# Shaping a nanobody interface with a DUF4890 protein

The target is a DUF4890 domain-containing protein from Flavobacteriaceae.

Target sequence: MKKTISLIAFLVVTITSFAQSKSNWNEGRFERSKVYAEMAAKEFNLTKAQQEELYEMKVQHYEDQYEATQKFNKGEITKEEKKESNKKFGRYFNKLTGKNYKELKPFYDKVNKELAKLK

Starting nanobody sequence: QVQLQESGGGLVQPGGSLRLSCAASGSISSFNTMGWYRQAPGKQREPVAISVNENRLLYAEPVKGRFTISRDNAQNKVYLQMNSLKPEDTAVYYCWLFQFDGSPSSWGQGTQVTVSS

Computed backbone of the complex, before any changes:
């Protein structure tokens, strides 16, 4: 009576696994990180060294978000733990700019609009 | 604009090895992001191995443990050591350089890698 193990369920899982064997990285993530760092450097008068650091930190932020999303989808972390990558980057960016979230929100709105054009 | 030229491609049997080289026309710094992409027939260009900076290396899942990216900033070169090659590694391999000064990315012209019996 519980023998309806679905070959379909096995095939769906197998097909899904193959469809998810994409590379974690593409040129778009590096371009998004470059645009972010360039815009922040202009907005907040960052030095070249600070801009280079922000680029690397943004690349890391995208990687952390990807990994957290994978772990969350597997049930390995909570929704709150998934948010930690954003909080970590936010603490860094607050320190870098000397500004809080309310003061940064106009920049976040501006940069997100520009990043949306890179799709 | 930095120009890139790949070399070291060719025909190799499954299980074989190749070492790709990329020569840059100008100085590369430890902070430049650079690496290798590939494009197989009928597919989109995809990242293979990326040196985000001198200390941070990223690998696509299908090549982890088989491919190693390295760089020689003094000679303005980046390398891709490819071991345990498989037919699915057959592609044109492109060197890529991201300039942090706002310049567009630089691409090489590509080198063919063919893995076949």
């Amino acid at each position: 009576m519980k023998k309806t193990i679905s070959l379909i369920a096995f095939l769906v899982v197998t097909i899904t696994s193959f469809a998810q064997s994409k590379s974690n990285w593409n040129e778009g993530r590096f371009e998004r990180s470059k645009v972010y760092a360039e815009m922040a450097a202009k907005e907040f008068n960052l030095t070249k060294a600070q801009q280079e650091e922000l680029y690397e930190m943004k690349v890391q932020h995208y990687e952390d978000q990807y990994e957290a999303t994978q772990k969350f989808n597997k049930g390995e972390i909570t929704k709150e733990e998934k948010k930690e990558s954003n909080k970590k980057f936010g603490r860094y960016f607050n320190k870098l700019t000397g500004k809080n979230y309310k003061e940064l929100k106009p920049f976040y709105d501006k940069v997100n609009k520009e990043l949306a054009k890179l799709k | 604009q930095v120009q890139l030229q790949e070399s070291g491609g060719g025909l190799v049997q499954p299980g074989g090895s190749l070492r790709l080289s990329c020569a840059a026309s100008g100085s590369i710094s430890s902070f430049n992001t650079m690496g290798w992409y590939r494009q197989a027939p009928g597919k989109q260009r995809e990242p293979v191995a990326i040196s985000v900076n001198e200390n941070r290396l990223l690998y696509a899942e299908p090549v982890k443990g088989r491919f190693t990216i390295s760089r020689d900033n003094a000679q303005n070169k980046v390398y891709l050591q490819m071991n345990s090659l498989k037919p699915e590694d057959t592609a044109v391999y492109y060197c890529w350089l991201f300039q942090f000064d706002g310049s567009p990315s630089s691409w090489g012209q590509g080198t063919q890698v063919t893995v076949s019996s």

All structures and binding effects described here are computed, and none has been tested by experiment.

## CDR3 and its neighboring loops

The first mutant carries Phe98Arg in CDR3 (numbering runs sequentially along each chain). Its predicted binding is worse than that of the parent, the best design so far. Neither has a reliable placement on the target, so contacts cannot explain the difference, and Phe98 stays.

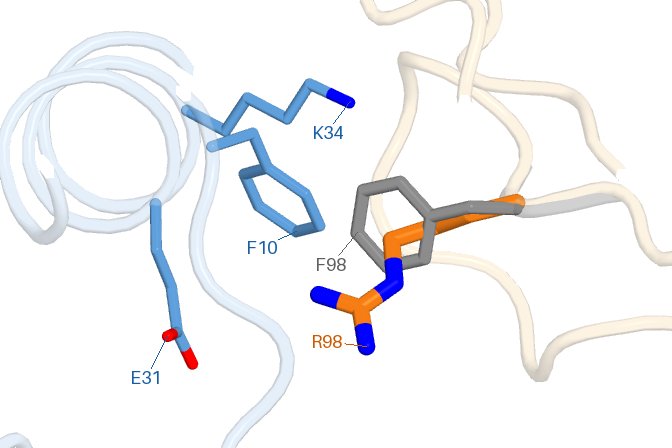
Phe98Arg is shown with the old binder overlaid on the new pose, the old side chain in gray, the new in orange, and target Phe10, Glu31 and Lys34 in blue. In every panel, a dashed line is a polar contact in that particular model; a bond that most other predictions lack is treated as absent in the text.

The next mutant combines Thr33Glu in CDR1, Asn53Arg in CDR2 and Trp96Tyr in CDR3. According to the model, the combination decreases binding. The pose remains uncertain, no single mutation can be blamed, and all three are dropped.

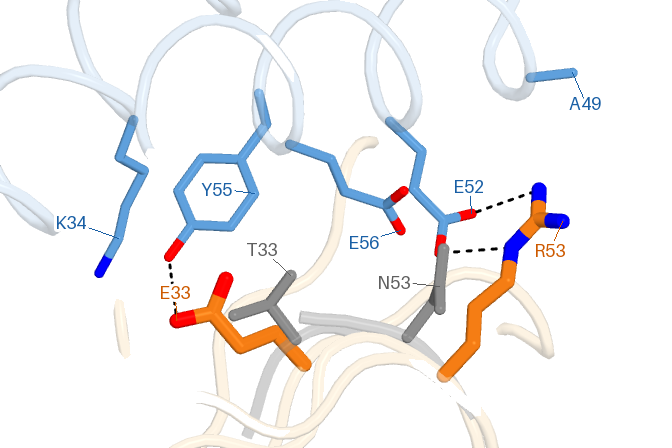
Thr33Glu and Asn53Arg appear with target Lys34, Glu52, Tyr55 and Glu56, the old binder overlaid on the new pose.

For Ser105Pro in CDR3, predicted affinity improves over the parent. The nanobody now takes a definite pose, in which Pro105 only grazes target Glu31. So light a contact explains little, but proline restricts the backbone and may steady the loop. This mutant becomes the parent.

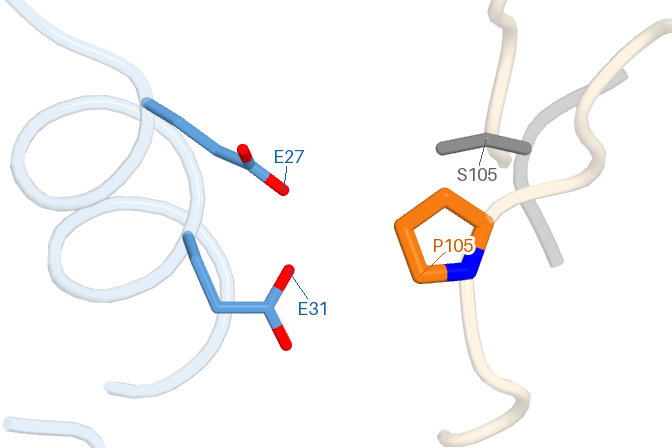
Ser105Pro is shown with target Glu27 and Glu31.

After Phe98Leu and Phe100Leu in CDR3, binding is predicted to be better than the parent's. Leu98 keeps the packing against target Lys34 and Tyr55 and adds Phe30. Leu100 still lies against target Lys34, Gln51, Glu52 and Tyr55, giving up Glu38 but gaining a backbone hydrogen bond to Gln51.

Nearby, binder Gln99 gains a backbone hydrogen bond to target Lys34, while binder Asn32 loses its hydrogen bond to target Glu52 and binder Val52 eases off target Tyr55. The smaller, still hydrophobic leucines may let CDR3 settle more snugly, though their contributions cannot be separated. Both are kept.

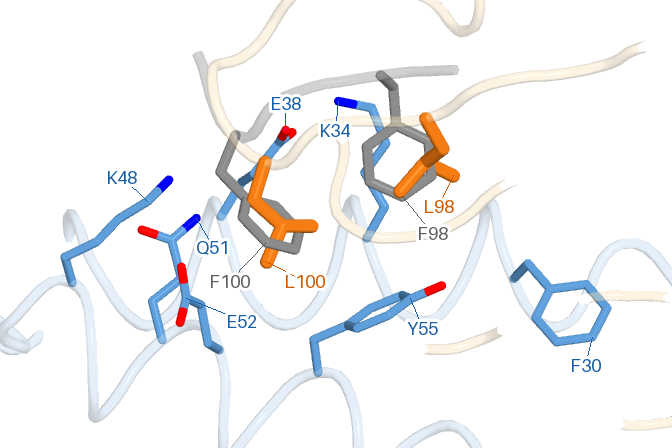
Phe98Leu and Phe100Leu are shown among target Phe30, Lys34, Glu38, Gln51, Glu52 and Tyr55.

Val52Thr in CDR2, together with Leu98Val and Leu100Ala, greatly decreases binding in the model. In the parent, Val52 brushes target Phe30, Tyr55 and Glu56, and both leucines press on target Lys34 and Tyr55. The mutant has no dependable pose. Shortening the leucines may remove too much packing surface, but the polar threonine could also contribute. The parent stands.

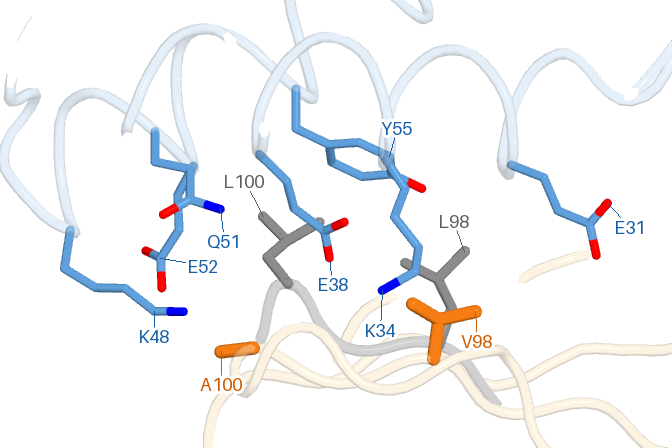
Leu98Val and Leu100Ala are overlaid on the parent's pose, near target Lys34, Gln51, Glu52 and Tyr55.

For Leu100Tyr, expected affinity declines steeply from the parent. Tyr100 retains only target Lys34, losing the leucine's contacts with Gln51, Glu52 and Tyr55. Binder Leu98 also comes off target Tyr55, and binder Gly102 loses its backbone hydrogen bond to target Glu38. New packing by binder Phe31 on target Lys48 and binder Val52 on target Tyr55 does not compensate. Phenylalanine fits here in an earlier parent, so the added hydroxyl may be what displaces the loop. Leu100 stays.

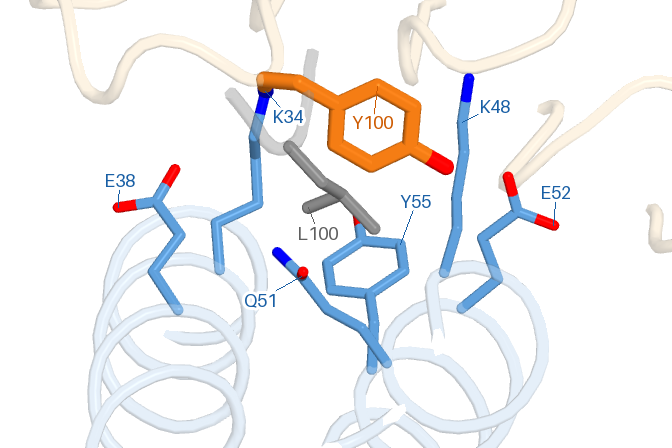
Leu100Tyr is shown with target Lys34, Glu38, Lys48, Gln51, Glu52 and Tyr55.

## Around target Trp25, Phe30 and Tyr55

With Trp96Arg at the base of CDR3, predicted binding is on par with the parent's. The tryptophan rests on target Phe30, whereas the arginine forms a salt bridge with target Glu31, and binder Val52 picks up packing on Phe30. These gains plausibly offset the lost aromatic contact. Trp96 is retained.

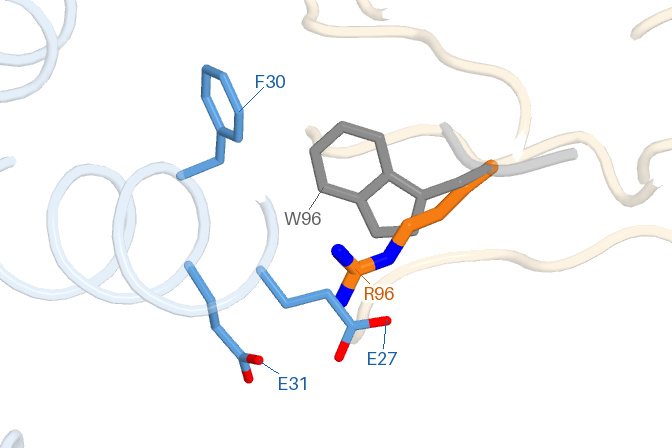
Trp96Arg is shown with target Glu27, Phe30 and Glu31.

According to the model, Ile50Lys in CDR2 sharply decreases binding. Ile50 nestles against target Trp25 and Phe30, and with lysine the nanobody can no longer be placed reliably. Burying a charge against this nonpolar patch is probably too costly, and the mutation is discarded.

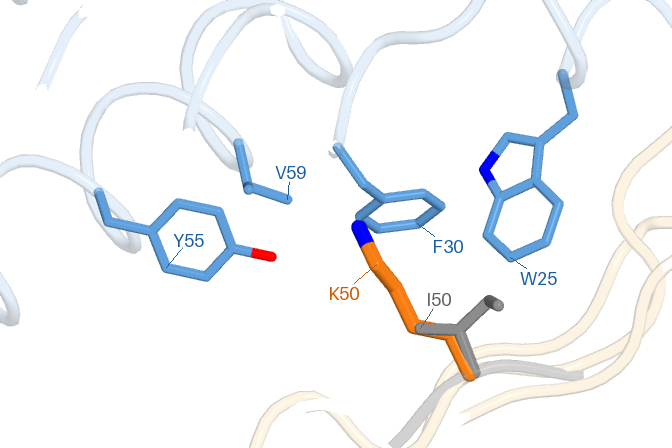
Ile50Lys is overlaid on the parent's pose, with target Trp25, Phe30, Tyr55 and Val59.

For Gln99Arg in CDR3, computed affinity shows little departure from the parent. Either residue makes a backbone hydrogen bond to target Lys34, which may be why the side chain matters little. Binder Val52 gains packing on target Val59 without evident benefit, and Gln99 stays.

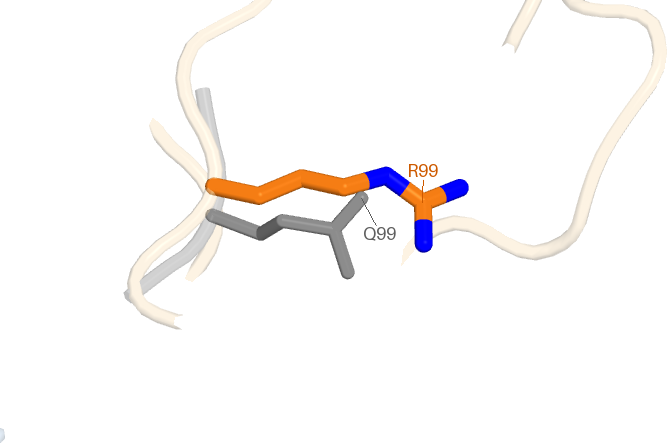
Gln99Arg is shown with no target residue close enough to draw.

Binding after Arg56Thr in CDR2 and Leu98Glu in CDR3 is predicted to be far worse than the parent's. In the parent, Arg56 forms a hydrogen bond with target Gln60 and a salt bridge with Glu63, while Leu98 lies against target Phe30, Lys34 and Tyr55. The mutant's placement is uncertain. A carboxylate probably suits those aromatic rings poorly, though losing the arginine may also matter. Neither mutation is kept.

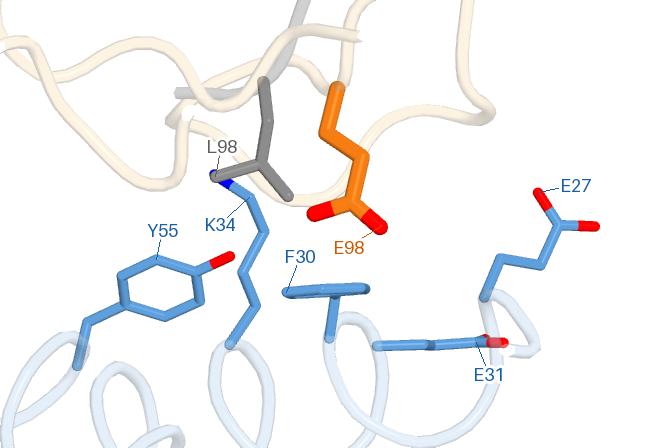
Leu98Glu is shown with target Glu27, Phe30, Glu31, Lys34 and Tyr55.

In the model, Thr33Met in CDR1 greatly decreases binding. Thr33 both touches target Tyr55 and hydrogen bonds to it, while the mutant finds no convincing pose. Methionine lacks the hydroxyl and may be too long for the space. Threonine remains.

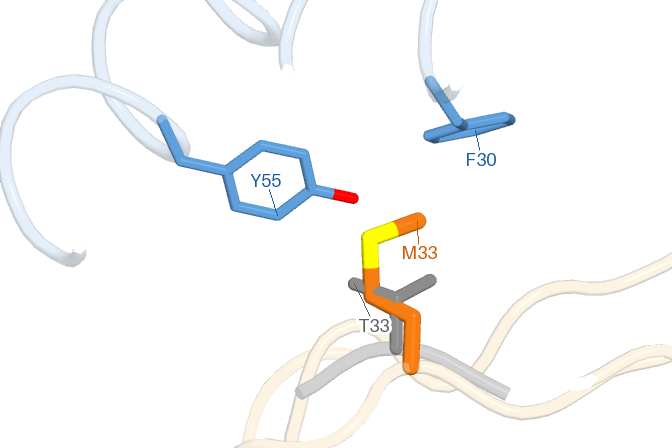
Thr33Met is overlaid on the parent's pose, beside target Phe30 and Tyr55.

For Val52Ser in CDR2, predicted affinity falls far below the parent's. The pose becomes unreliable, which valine's light contacts with target Phe30, Tyr55 and Glu56 hardly explain. Its branched, nonpolar side chain may help shape the loop or exclude water. Val52 stays.

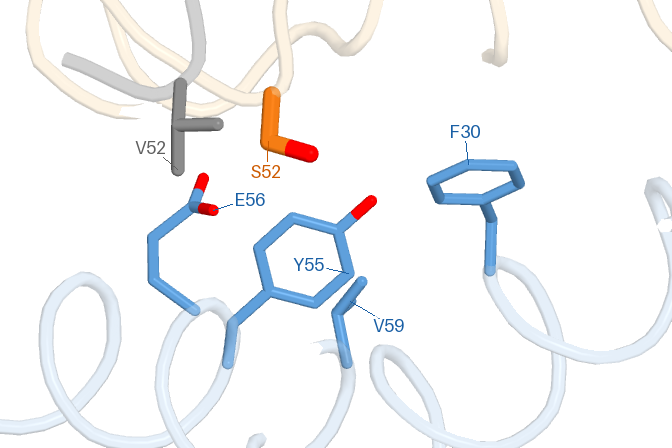
Val52Ser is shown with target Phe30, Tyr55, Glu56 and Val59.

## The edges near target Gln60 and Glu38

After Arg56Phe in CDR2, modeled binding is better than the parent's. The arginine's polar links to target Gln60 and Glu63 give way to a ring lying against target Glu56, Val59 and Gln60, and binder Val52 also closes onto Val59. Covering this stretch of helix may be worth more than the salt bridge. Phe56 is carried forward.

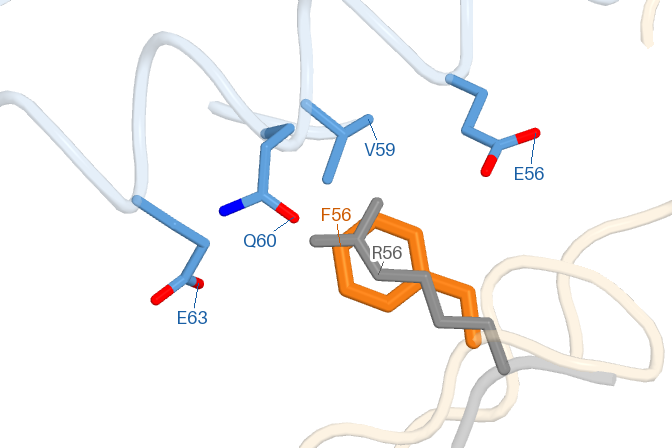
Arg56Phe is shown with target Glu56, Val59, Gln60 and Glu63.

According to the model, Met34Lys in CDR1, with Asp101Asn and Gly102Ala in CDR3, increases binding. Binder position 34 has no lasting target contact in either form. Where Asp101 only grazes target Glu38, Asn101 makes a backbone hydrogen bond to it and another hydrogen bond to target Gln51. The backbone bond at binder position 102 moves from target Glu38 to target Lys34, while binder Ser103 loses its own to that lysine and binder Phe31 gains packing on target Glu56. Removing a negative charge beside Glu38 may help, but no mutation is tested alone. All three are kept.

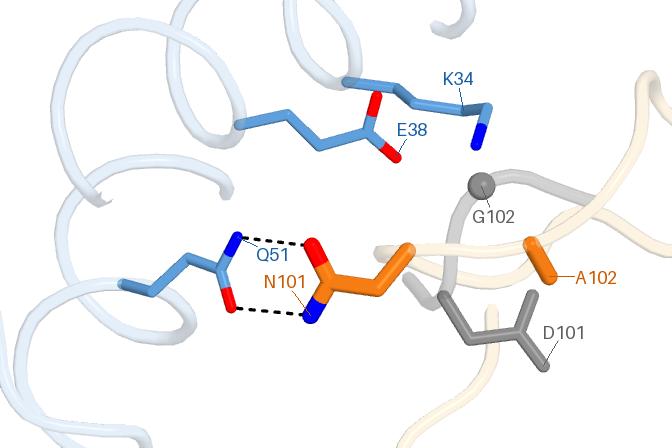
Asp101Asn and Gly102Ala are shown with target Lys34, Glu38 and Gln51.

For Ser103Gly in CDR3, expected affinity stays close to the parent's. Both residues merely skim target Lys34, suggesting that the side chain adds little. Binder Gln99 loses its backbone hydrogen bond to that lysine at no evident cost. Ser103 is retained.

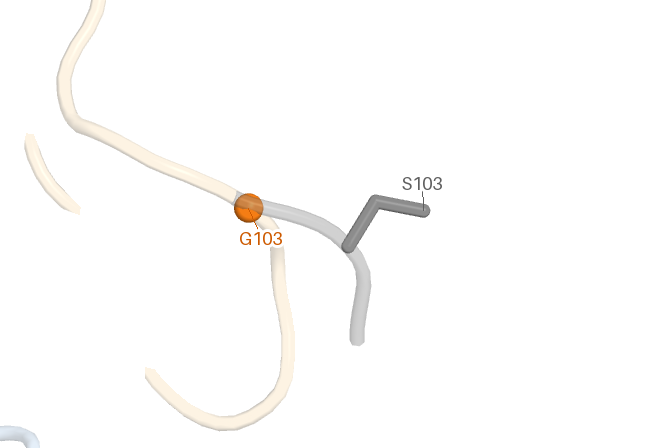
Ser103Gly is shown with no target residue near enough to draw.

With Phe56Tyr in CDR2, predicted binding is on par with the parent's. Tyrosine stays against target Val59 but trades packing on Glu56 and Gln60 for a hydrogen bond to Gln60, apparently an even exchange. Phe56 stays.

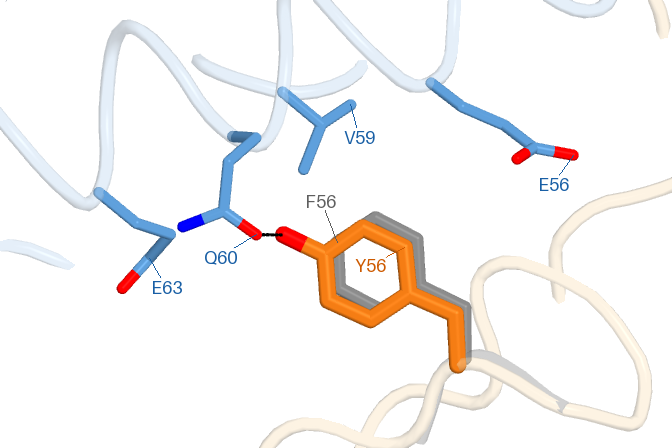
Phe56Tyr is shown with target Glu56, Val59, Gln60 and Glu63.

## The whole interface

The best design carries Met34Lys, Arg56Phe, Phe98Leu, Phe100Leu, Asp101Asn, Gly102Ala and Ser105Pro. It is predicted to bind far better than the starting nanobody, and its interface is modeled with confidence.

Final nanobody sequence: QVQLQESGGGLVQPGGSLRLSCAASGSISSFNTKGWYRQAPGKQREPVAISVNENFLLYAEPVKGRFTISRDNAQNKVYLQMNSLKPEDTAVYYCWLLQLNASPPSWGQGTQVTVSS

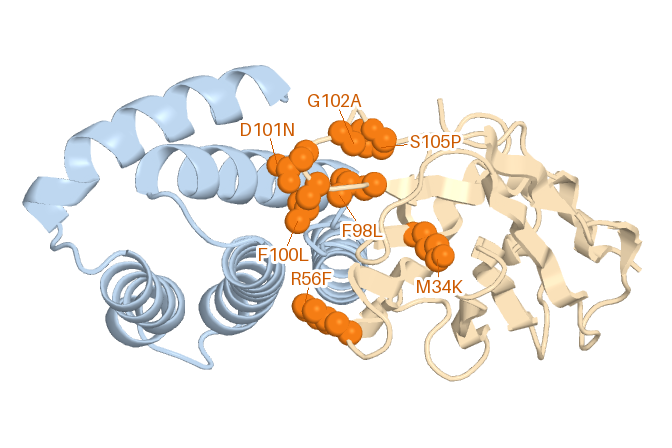
The final complex shows the target in pale blue, the binder in pale orange and the mutated side chains as orange spheres.

The predictions favor a nonpolar center over target Trp25, Phe30, Tyr55 and Val59, supplied by binder Ile50, Val52, Leu58, Leu98 and Leu100, with the small Thr33 hydrogen bonding to Tyr55. Around it they favor an aromatic ring at binder position 56, proline at 105, and a CDR3 whose backbone bonds to target Lys34 and Glu38, with neutral Asn101 reaching target Gln51. Binder positions 96, 99 and 103 tolerate the substitutions tried. The predictions argue against a charge at 50 or 98, a long side chain at 33, a polar one at 52, tyrosine at 100, and possibly shortening both CDR3 leucines.